A binder for this site on a bacterial lipocalin-like domain-containing protein faced a mixed chemical problem. Helices rich in leucine and valine lay beside strands and loops in which aromatic side chains alternated with amides, carboxylates and glycines. Covering such a surface means displacing water from nonpolar groups without leaving buried polar groups short of partners. All structures described here were computer models, and the outcomes were predictions drawn from them rather than measurements.

Target sequence: MKRYLNWLLVAVLSSAFIMSACSKSDSGTNNDKEQLPIVGSWLSEGQNVAPLLLGLGIVKIEAQFNDDNTYTVVSYDTSNAMVTYEGTYTAEKSDVDNIYNITINQSKPTALTSVGIFMVDETKDPREMTYEIVQTQPDIGATPPTPKDGFGSTNGGALGTWNVQKYVEVK

Starting minibinder, 83 residues: SEEEVERQFLEVLAKMVEADEKVQADMKGILRRGDAEAALKRMQEFHALMESYRREVEERSPQHPEEFREVKKAFVAEVAAFI

Predicted complex (target, then binder):
């Protein structure tokens, strides 16, 4: 038993140490610019859950993005398990209209960095969001989507829309 | 028997370790060659297999909660890559 536990811990706990954001948490842009459209509470369920996440058994996702650059995500799987992911994010407008770049620095449950894009359709009430993201550190063989190539452009388009998440804003 | 129950529990843990190692190796290659259908299929197979093992672990050995928690962490890491 202890031998198997040790092997499991080695295999499971190969968590990435994070190269933290630089020693200065630069907040210059946060002080005097408009609130990012991703700020709010979001729900993904049913067909809105990305196909890869459905393939991993995730059936619902609740996301909260705060104006202090913190976030919390709660996933729900088919076994009634909830998992909470939290950390910080940065986002910025891109050269492509209505598409933002986003970097996620997850601190819990384990440290990792993800990179992606999002777009909020503010013509809808409630607002809707399209969100495409993938882990870049530790390296898993993924290349993040870009605003220029648009949604579905993870790994040069090879994943299609299978890692594209859809959200509806909730109050 | 207690010996048989413990052996079956250890056997399930060994299969879970093997499955986790295999999915990590397979997915890295699948993503680098850009095979979206293989990626989805591999994740669906991994989920189904891990659910089967999770149920077996819960049924056989409620006195091993630490081991069960560590197995769950592997699944969470795979979800976190895309969430």
């Amino acid at each position: 038993m202890k031998r198997y536990l040790n092997w499991l811990l080695v295999a499971v706990l190969s968590s990435a140490f994070i190269m933290s954001a630089c020693s200065k948490s630069d907040s210059g842009t946060n002080n005097d610019k408009e609130q990012l459209p991703i700020v709010g509470s979001w729900l993904s369920e049913g067909q809105n859950v990305a196909p890869l996440l459905l393939g991993l058994g995730i059936v619902k996702i609740e996301a909260q993005f705060n104006d202090d650059n913190t976030y919390t995500v709660v996933s729900y799987d088919t076994s009634n398990a909830m998992v909470t992911y939290e950390g910080t994010y940065t986002a910025e407008k891109s050269d492509v209209d209505n598409i933002y770049n986003i970097t996620i620095n997850q601190s819990k449950p384990t440290a990792l960095t993800s990179v992606g894009i999002f777009m909020v359709d503010e013509t809808k009430d409630p607002r809707e969001m399209t969100y495409e993201i993938v882990q870049t550190q530790p390296d898993i063989g993924a290349t993040p989507p870009t605003p220029k190539d648009g949604f579905g452009s993870t790994n040069g388009g090879a994943l299609g829309t299978w890692n594209v998440q859809k959200y509806v804003e909730v109050k | 028997s207690e010996e048989e129950v413990e052996r079956q529990f250890l056997e399930v843990l060994a299969k879970m370790v093997e499955a986790d190692e295999k999915v990590q190796a397979d997915m890295k290659g699948i993503l680098r060659r850009g095979d979206a259908e293989a990626a989805l299929k591999r994740m669906q197979e991994f989920h189904a297999l891990m659910e089967s093992y999770r149920r077996e672990v819960e049924e056989r050995s409620p006195q091993h909660p630490e081991e069960f928690r560590e197995v769950k962490k592997a699944f969470v890491a795979e979800v976190a890559a895309f969430i």

A script chose the substitutions, and each mutant was built on the running best and compared with it. The starting design, which could not be placed reliably on the target, was the initial running best.

The mutant E6K+A39H ranked about the same as the starting design. It reversed a charge in binder helix 1 and added an imidazole to helix 2, but its position on the target remained uncertain, so no contacts could be interpreted. Neither substitution was kept.

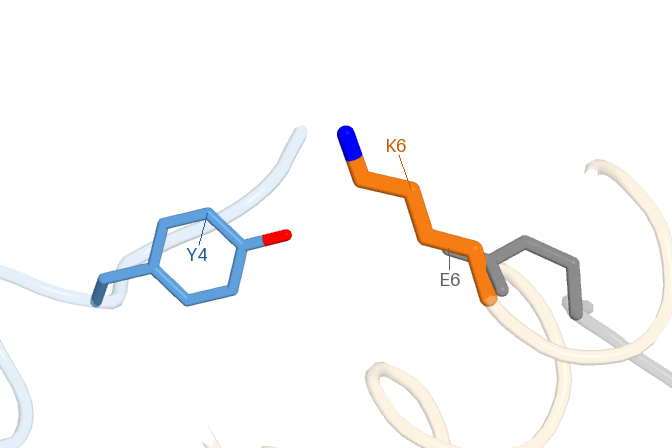
E6K is shown near target Y4, with the old binder superposed on the new pose, the old side chain in gray, the new one in orange and the target in blue. Here and below, any dashes link polar atoms that lie close in one sampled model; the text counts only contacts that most of the models share.

E51R left the prediction essentially unchanged. This charge reversal in helix 2 also failed to yield a well-defined binding mode, and the starting design remained the running best.

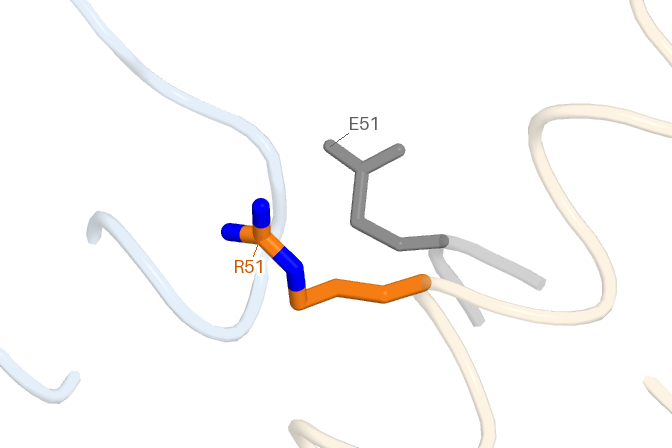
E51R is shown with the old binder superposed on the new pose and no target residue near enough to draw.

E78R came out far ahead in the prediction and became the running best. The binder now had a defined placement, in which R78 of helix 3 grazed target V12 and L13. Removing a carboxylate from beside this nonpolar helix may have helped, as may arginine's longer aliphatic stem, but such light contact did not by itself explain so large a gain.

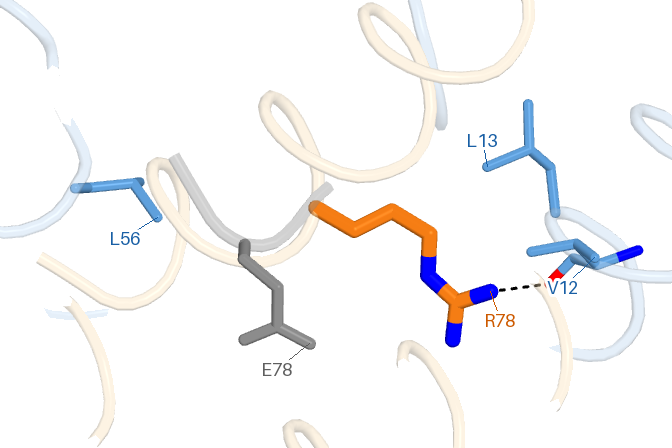
E78R is shown with target V12, L13 and L56.

V79I+A80G was strongly disfavored by the calculation. At the end of helix 3, isoleucine kept valine's contact with target L56 and added I58. In the loop that followed, A80 had lightly touched target L53, L56, I58 and Y85, whereas glycine skimmed Y85, Q106, L112 and S114. Binder V76 also left target L56. A more flexible tail may have been responsible, although the substitutions were not separated.

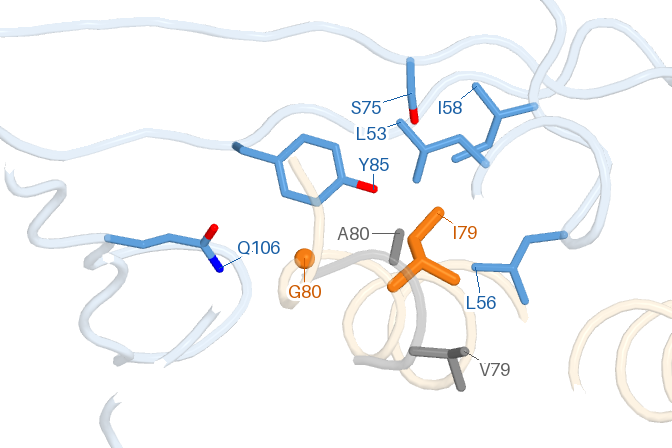
V79I+A80G is shown with target L53, L56, I58 and Y85.

With L13H, predicted affinity was much lower. The leucine in helix 1 had rested against target L8, but histidine found no stable partner and the binder shifted. New contacts formed, while the hydrogen bonds from binder Q44 and H47 to the backbone of target G55 and L56 were lost. The polar ring was probably a poor replacement in a leucine-to-leucine contact.

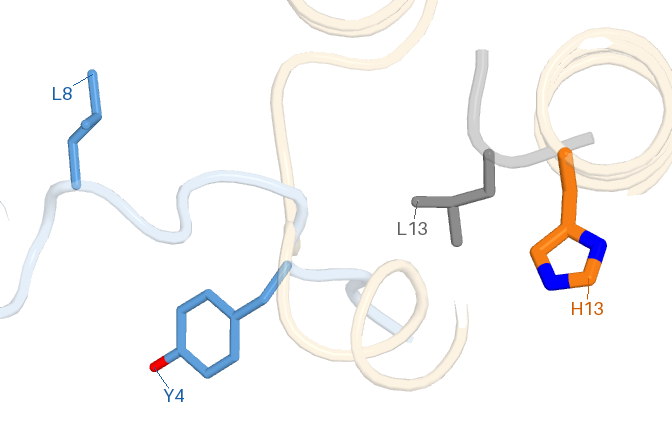
L13H is shown with target Y4 and L8.

R78K+A80S ranked far worse than the running best. Lysine retained a marginal contact with target V12 but not L13, and serine exchanged alanine's light contacts for a hydrogen bond to target Y85. Binder V76 again left target L56. Whichever substitution carried the cost, the added hydrogen bond did not offset it.

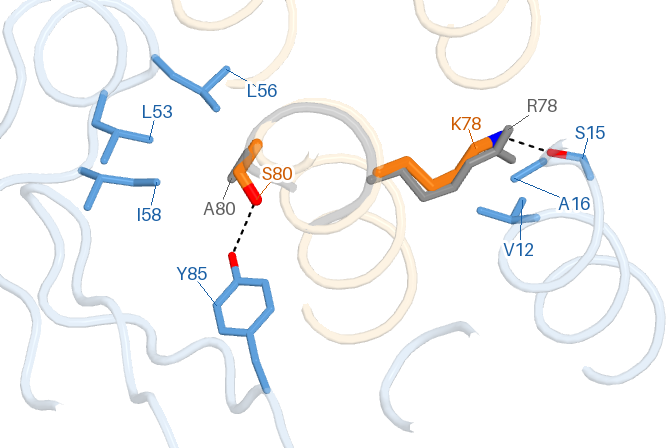
R78K+A80S is shown with target V12, A16, L56 and Y85.

E37D came out behind in the prediction. The glutamate in helix 2 had lain against target W162, which aspartate scarcely reached. Because the charge was conserved, the likely cause was the missing methylene, a reminder that an acidic side chain can contribute through its carbon stem.

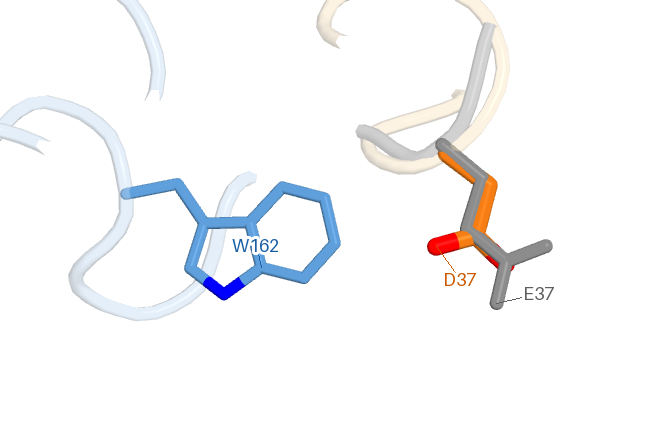
E37D is shown with target W162.

The calculation strongly disfavored R78F+A80F. The light contacts of R78 and A80 gave way to a model in which the binder could no longer be placed with confidence. Although both positions faced largely nonpolar target residues, the aromatic rings were not tolerated together, perhaps because of their bulk.

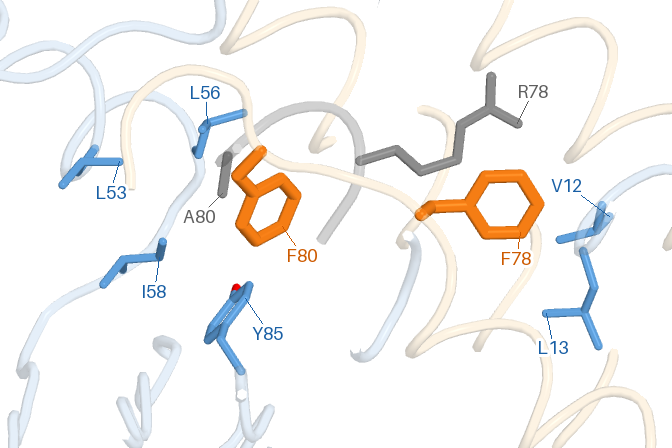
R78F+A80F is shown with target V12, L13, L53, L56, I58 and Y85.

A80L fell far behind in the prediction. Leucine only brushed target L53 and L56 and gave up alanine's contacts with I58 and Y85. Binder K73 lost its hydrogen bond to the backbone of target M82, and binder V76 parted from target L56. This single substitution suggested that extra volume at position 80 disturbed the seating of helix 3. The running best still carried E78R alone.

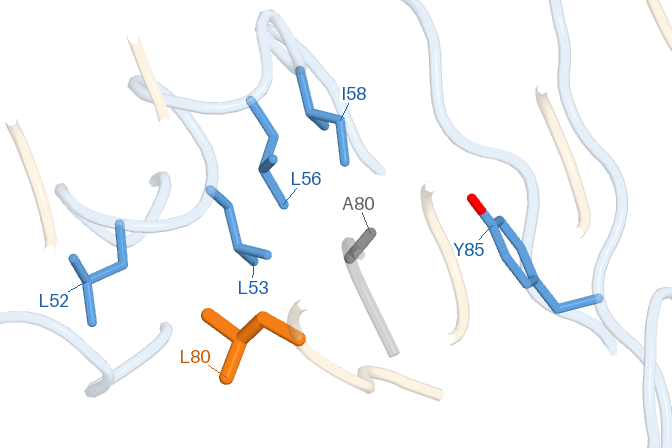
A80L is shown with target L52, L53, L56, I58 and Y85.

Predicted affinity was higher with A81Y, which joined E78R in the running best. Alanine had made only glancing contact with target L112, S114 and Q135. Tyrosine lay against target Q135 and I140, and its main chain hydrogen-bonded to that of Q135, so the ring probably helped to fix the binder's tail. Binder K28 also gained a salt bridge to target D139, although that pairing had appeared in disfavored mutants too.

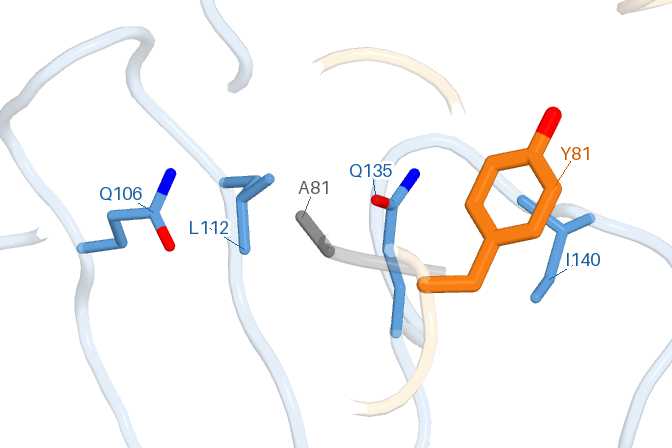
A81Y is shown with target Q106, L112, Q135 and I140.

L10Y+L31A ranked far worse. In helix 1, Y10 kept leucine's contact with target W7 and added Y4. L31 had nestled against target I140 and L159, with a backbone hydrogen bond to N155, whereas alanine made no lasting contact, and the binder moved. Loss of this nonpolar anchor was a plausible cause, but an effect of L10Y could not be excluded.

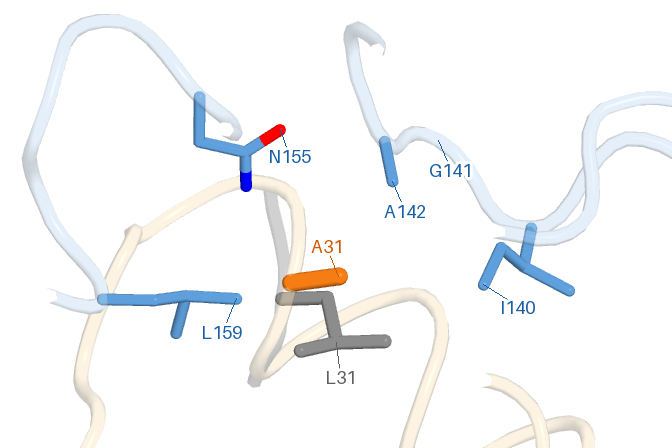
L31A is shown with target I140, G141, N155 and L159.

H47I was heavily disfavored by the calculation. The histidine in helix 2 had both leaned on target L56 and hydrogen-bonded to its backbone. Isoleucine, whose side chain cannot form such a bond, held no steady contact, and the binder shifted, breaking the main-chain bond between its R32 and target G141. Hydrophobicity alone was apparently insufficient here.

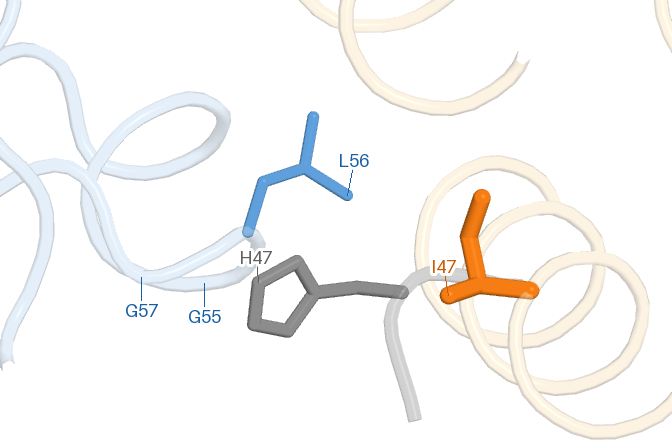
H47I is shown with target G55, L56 and G57.

H64Y+K72R came out ahead in the prediction, and both substitutions were carried forward. In the loop before helix 3, Y64 contacted target L5, where histidine had contacted Y4. R72 formed a salt bridge with target D77, which lysine had only grazed in the preceding model. The reach of the guanidinium group may have secured this pairing, but contacts along helix 1 also rearranged, and neither substitution was tested alone.

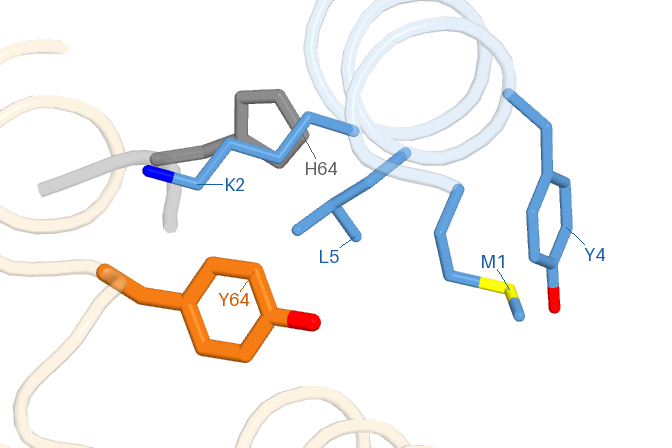
H64Y is shown with target M1, K2, Y4 and L5.

For H47W+R72L, predicted affinity was far lower. H47 had rested on target L56 and G57, and R72 had paired with target D77, but neither replacement engaged the target consistently, and the binder was displaced. Leucine could not form the salt bridge, and tryptophan may have been too large. Taken with H47I, the result was consistent with a need for histidine's size and polarity.

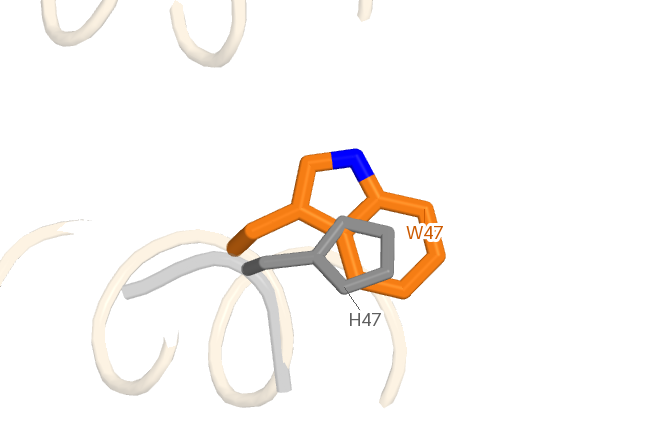
H47W is shown with the old binder superposed on the new pose and no target residue within drawing range.

Q44E ranked level with the running best and was not retained. Glutamate in helix 2 preserved glutamine's packing and main-chain hydrogen bond with target G55, which probably explained the tolerance, since that bond needs no side-chain amide. Binder E6, F9 and L10 lost contacts with target Y4, L5 and L8 at no evident net cost.

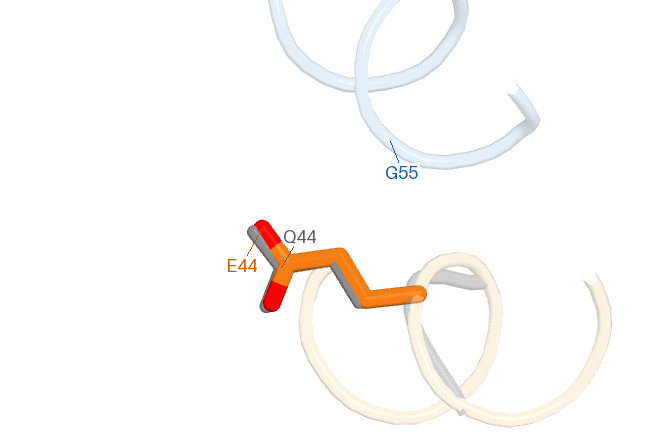
Q44E is shown with target G55.

E67F+F82N came out far behind in the prediction. E67 in helix 3 had touched target L9, whereas phenylalanine had no stable partner. In the tail, F82 had sat among target L52, L53, V134, L159 and N163. Asparagine kept L53 and N163 and hydrogen-bonded to N163 and, through its backbone, to Q165. These polar bonds seemed a poor exchange for the lost nonpolar packing, though E67F may also have contributed.

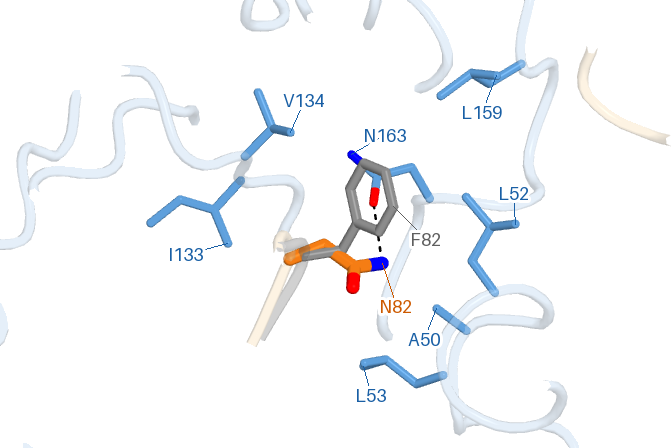
F82N is shown with target L52, L53, V134, L159 and N163.

F82A ranked far worse than the running best. Alanine lost all of the ring's packing and was left with a backbone hydrogen bond to target Q165, while binder F46 and V76 came away from target L56. This mutant isolated position 82 and supported the inference that filling this mostly hydrophobic pocket steadied the wider interface.

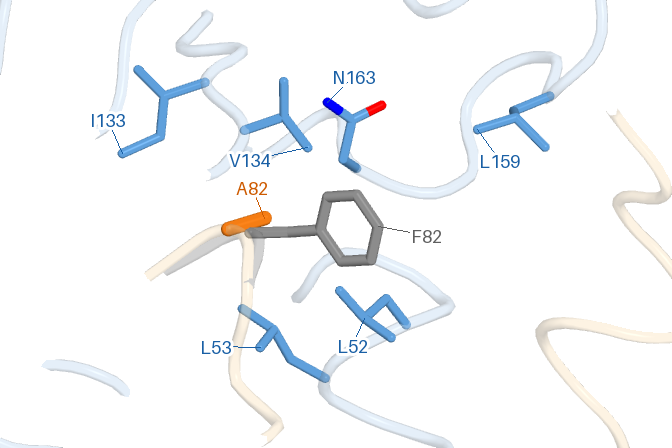
F82A is shown with target L52, L53, I133, V134, L159 and N163.

E67D made no appreciable difference to the prediction and was not adopted. The shorter acid no longer reached target L9, and binder E6, L10 and Y64 lost contacts with target Y4, L8 and L5. As with Q44E, these contacts on the target's N-terminal helix appeared to count for little.

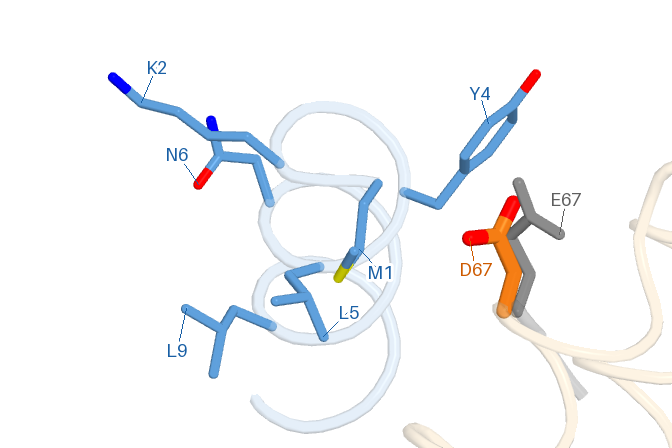
E67D is shown with target Y4, L5, N6 and L9.

The best design overall was H64Y+K72R+E78R+A81Y. It ranked far better than the starting design, and its interface was predicted with confidence.

Final sequence: SEEEVERQFLEVLAKMVEADEKVQADMKGILRRGDAEAALKRMQEFHALMESYRREVEERSPQYPEEFREVRKAFVARVAYFI

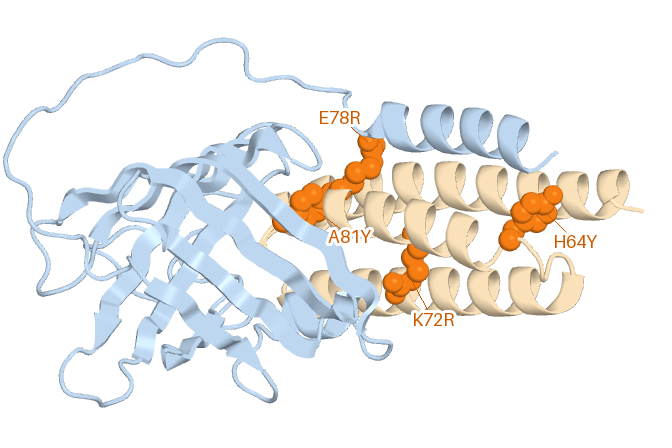
The whole final complex is shown with the target in pale blue, the binder in pale orange and the side chains that differ from the start as orange spheres.

The predictions favored a binder with an aromatic tail, with F82 in the pocket lined by target L52, L53, V134 and L159, and Y81 against target Q135 and I140. They also favored histidine at binder position 47 beside target L56, glutamate over aspartate at 37 against target W162, and leucine over histidine at 13. Arginine in place of glutamate at 78 gave the largest predicted gain, despite only modest contact with the target's N-terminal helix. Leucine at 31 against target I140 and L159, arginine at 72 opposite target D77, and tyrosine at 64 were supported only by double mutants.

The calculations argued against shrinking F82, replacing H47 with a nonpolar or bulky residue, and trading nonpolar packing for hydrogen bonds. They also favored leaving alanine at binder position 80, where leucine was disfavored on its own, and glycine, serine and phenylalanine in combination with other substitutions. Even on this largely nonpolar site, added hydrophobic bulk did not reliably raise predicted affinity, and the preferred side chains appeared to be those whose size and polarity matched their immediate surroundings.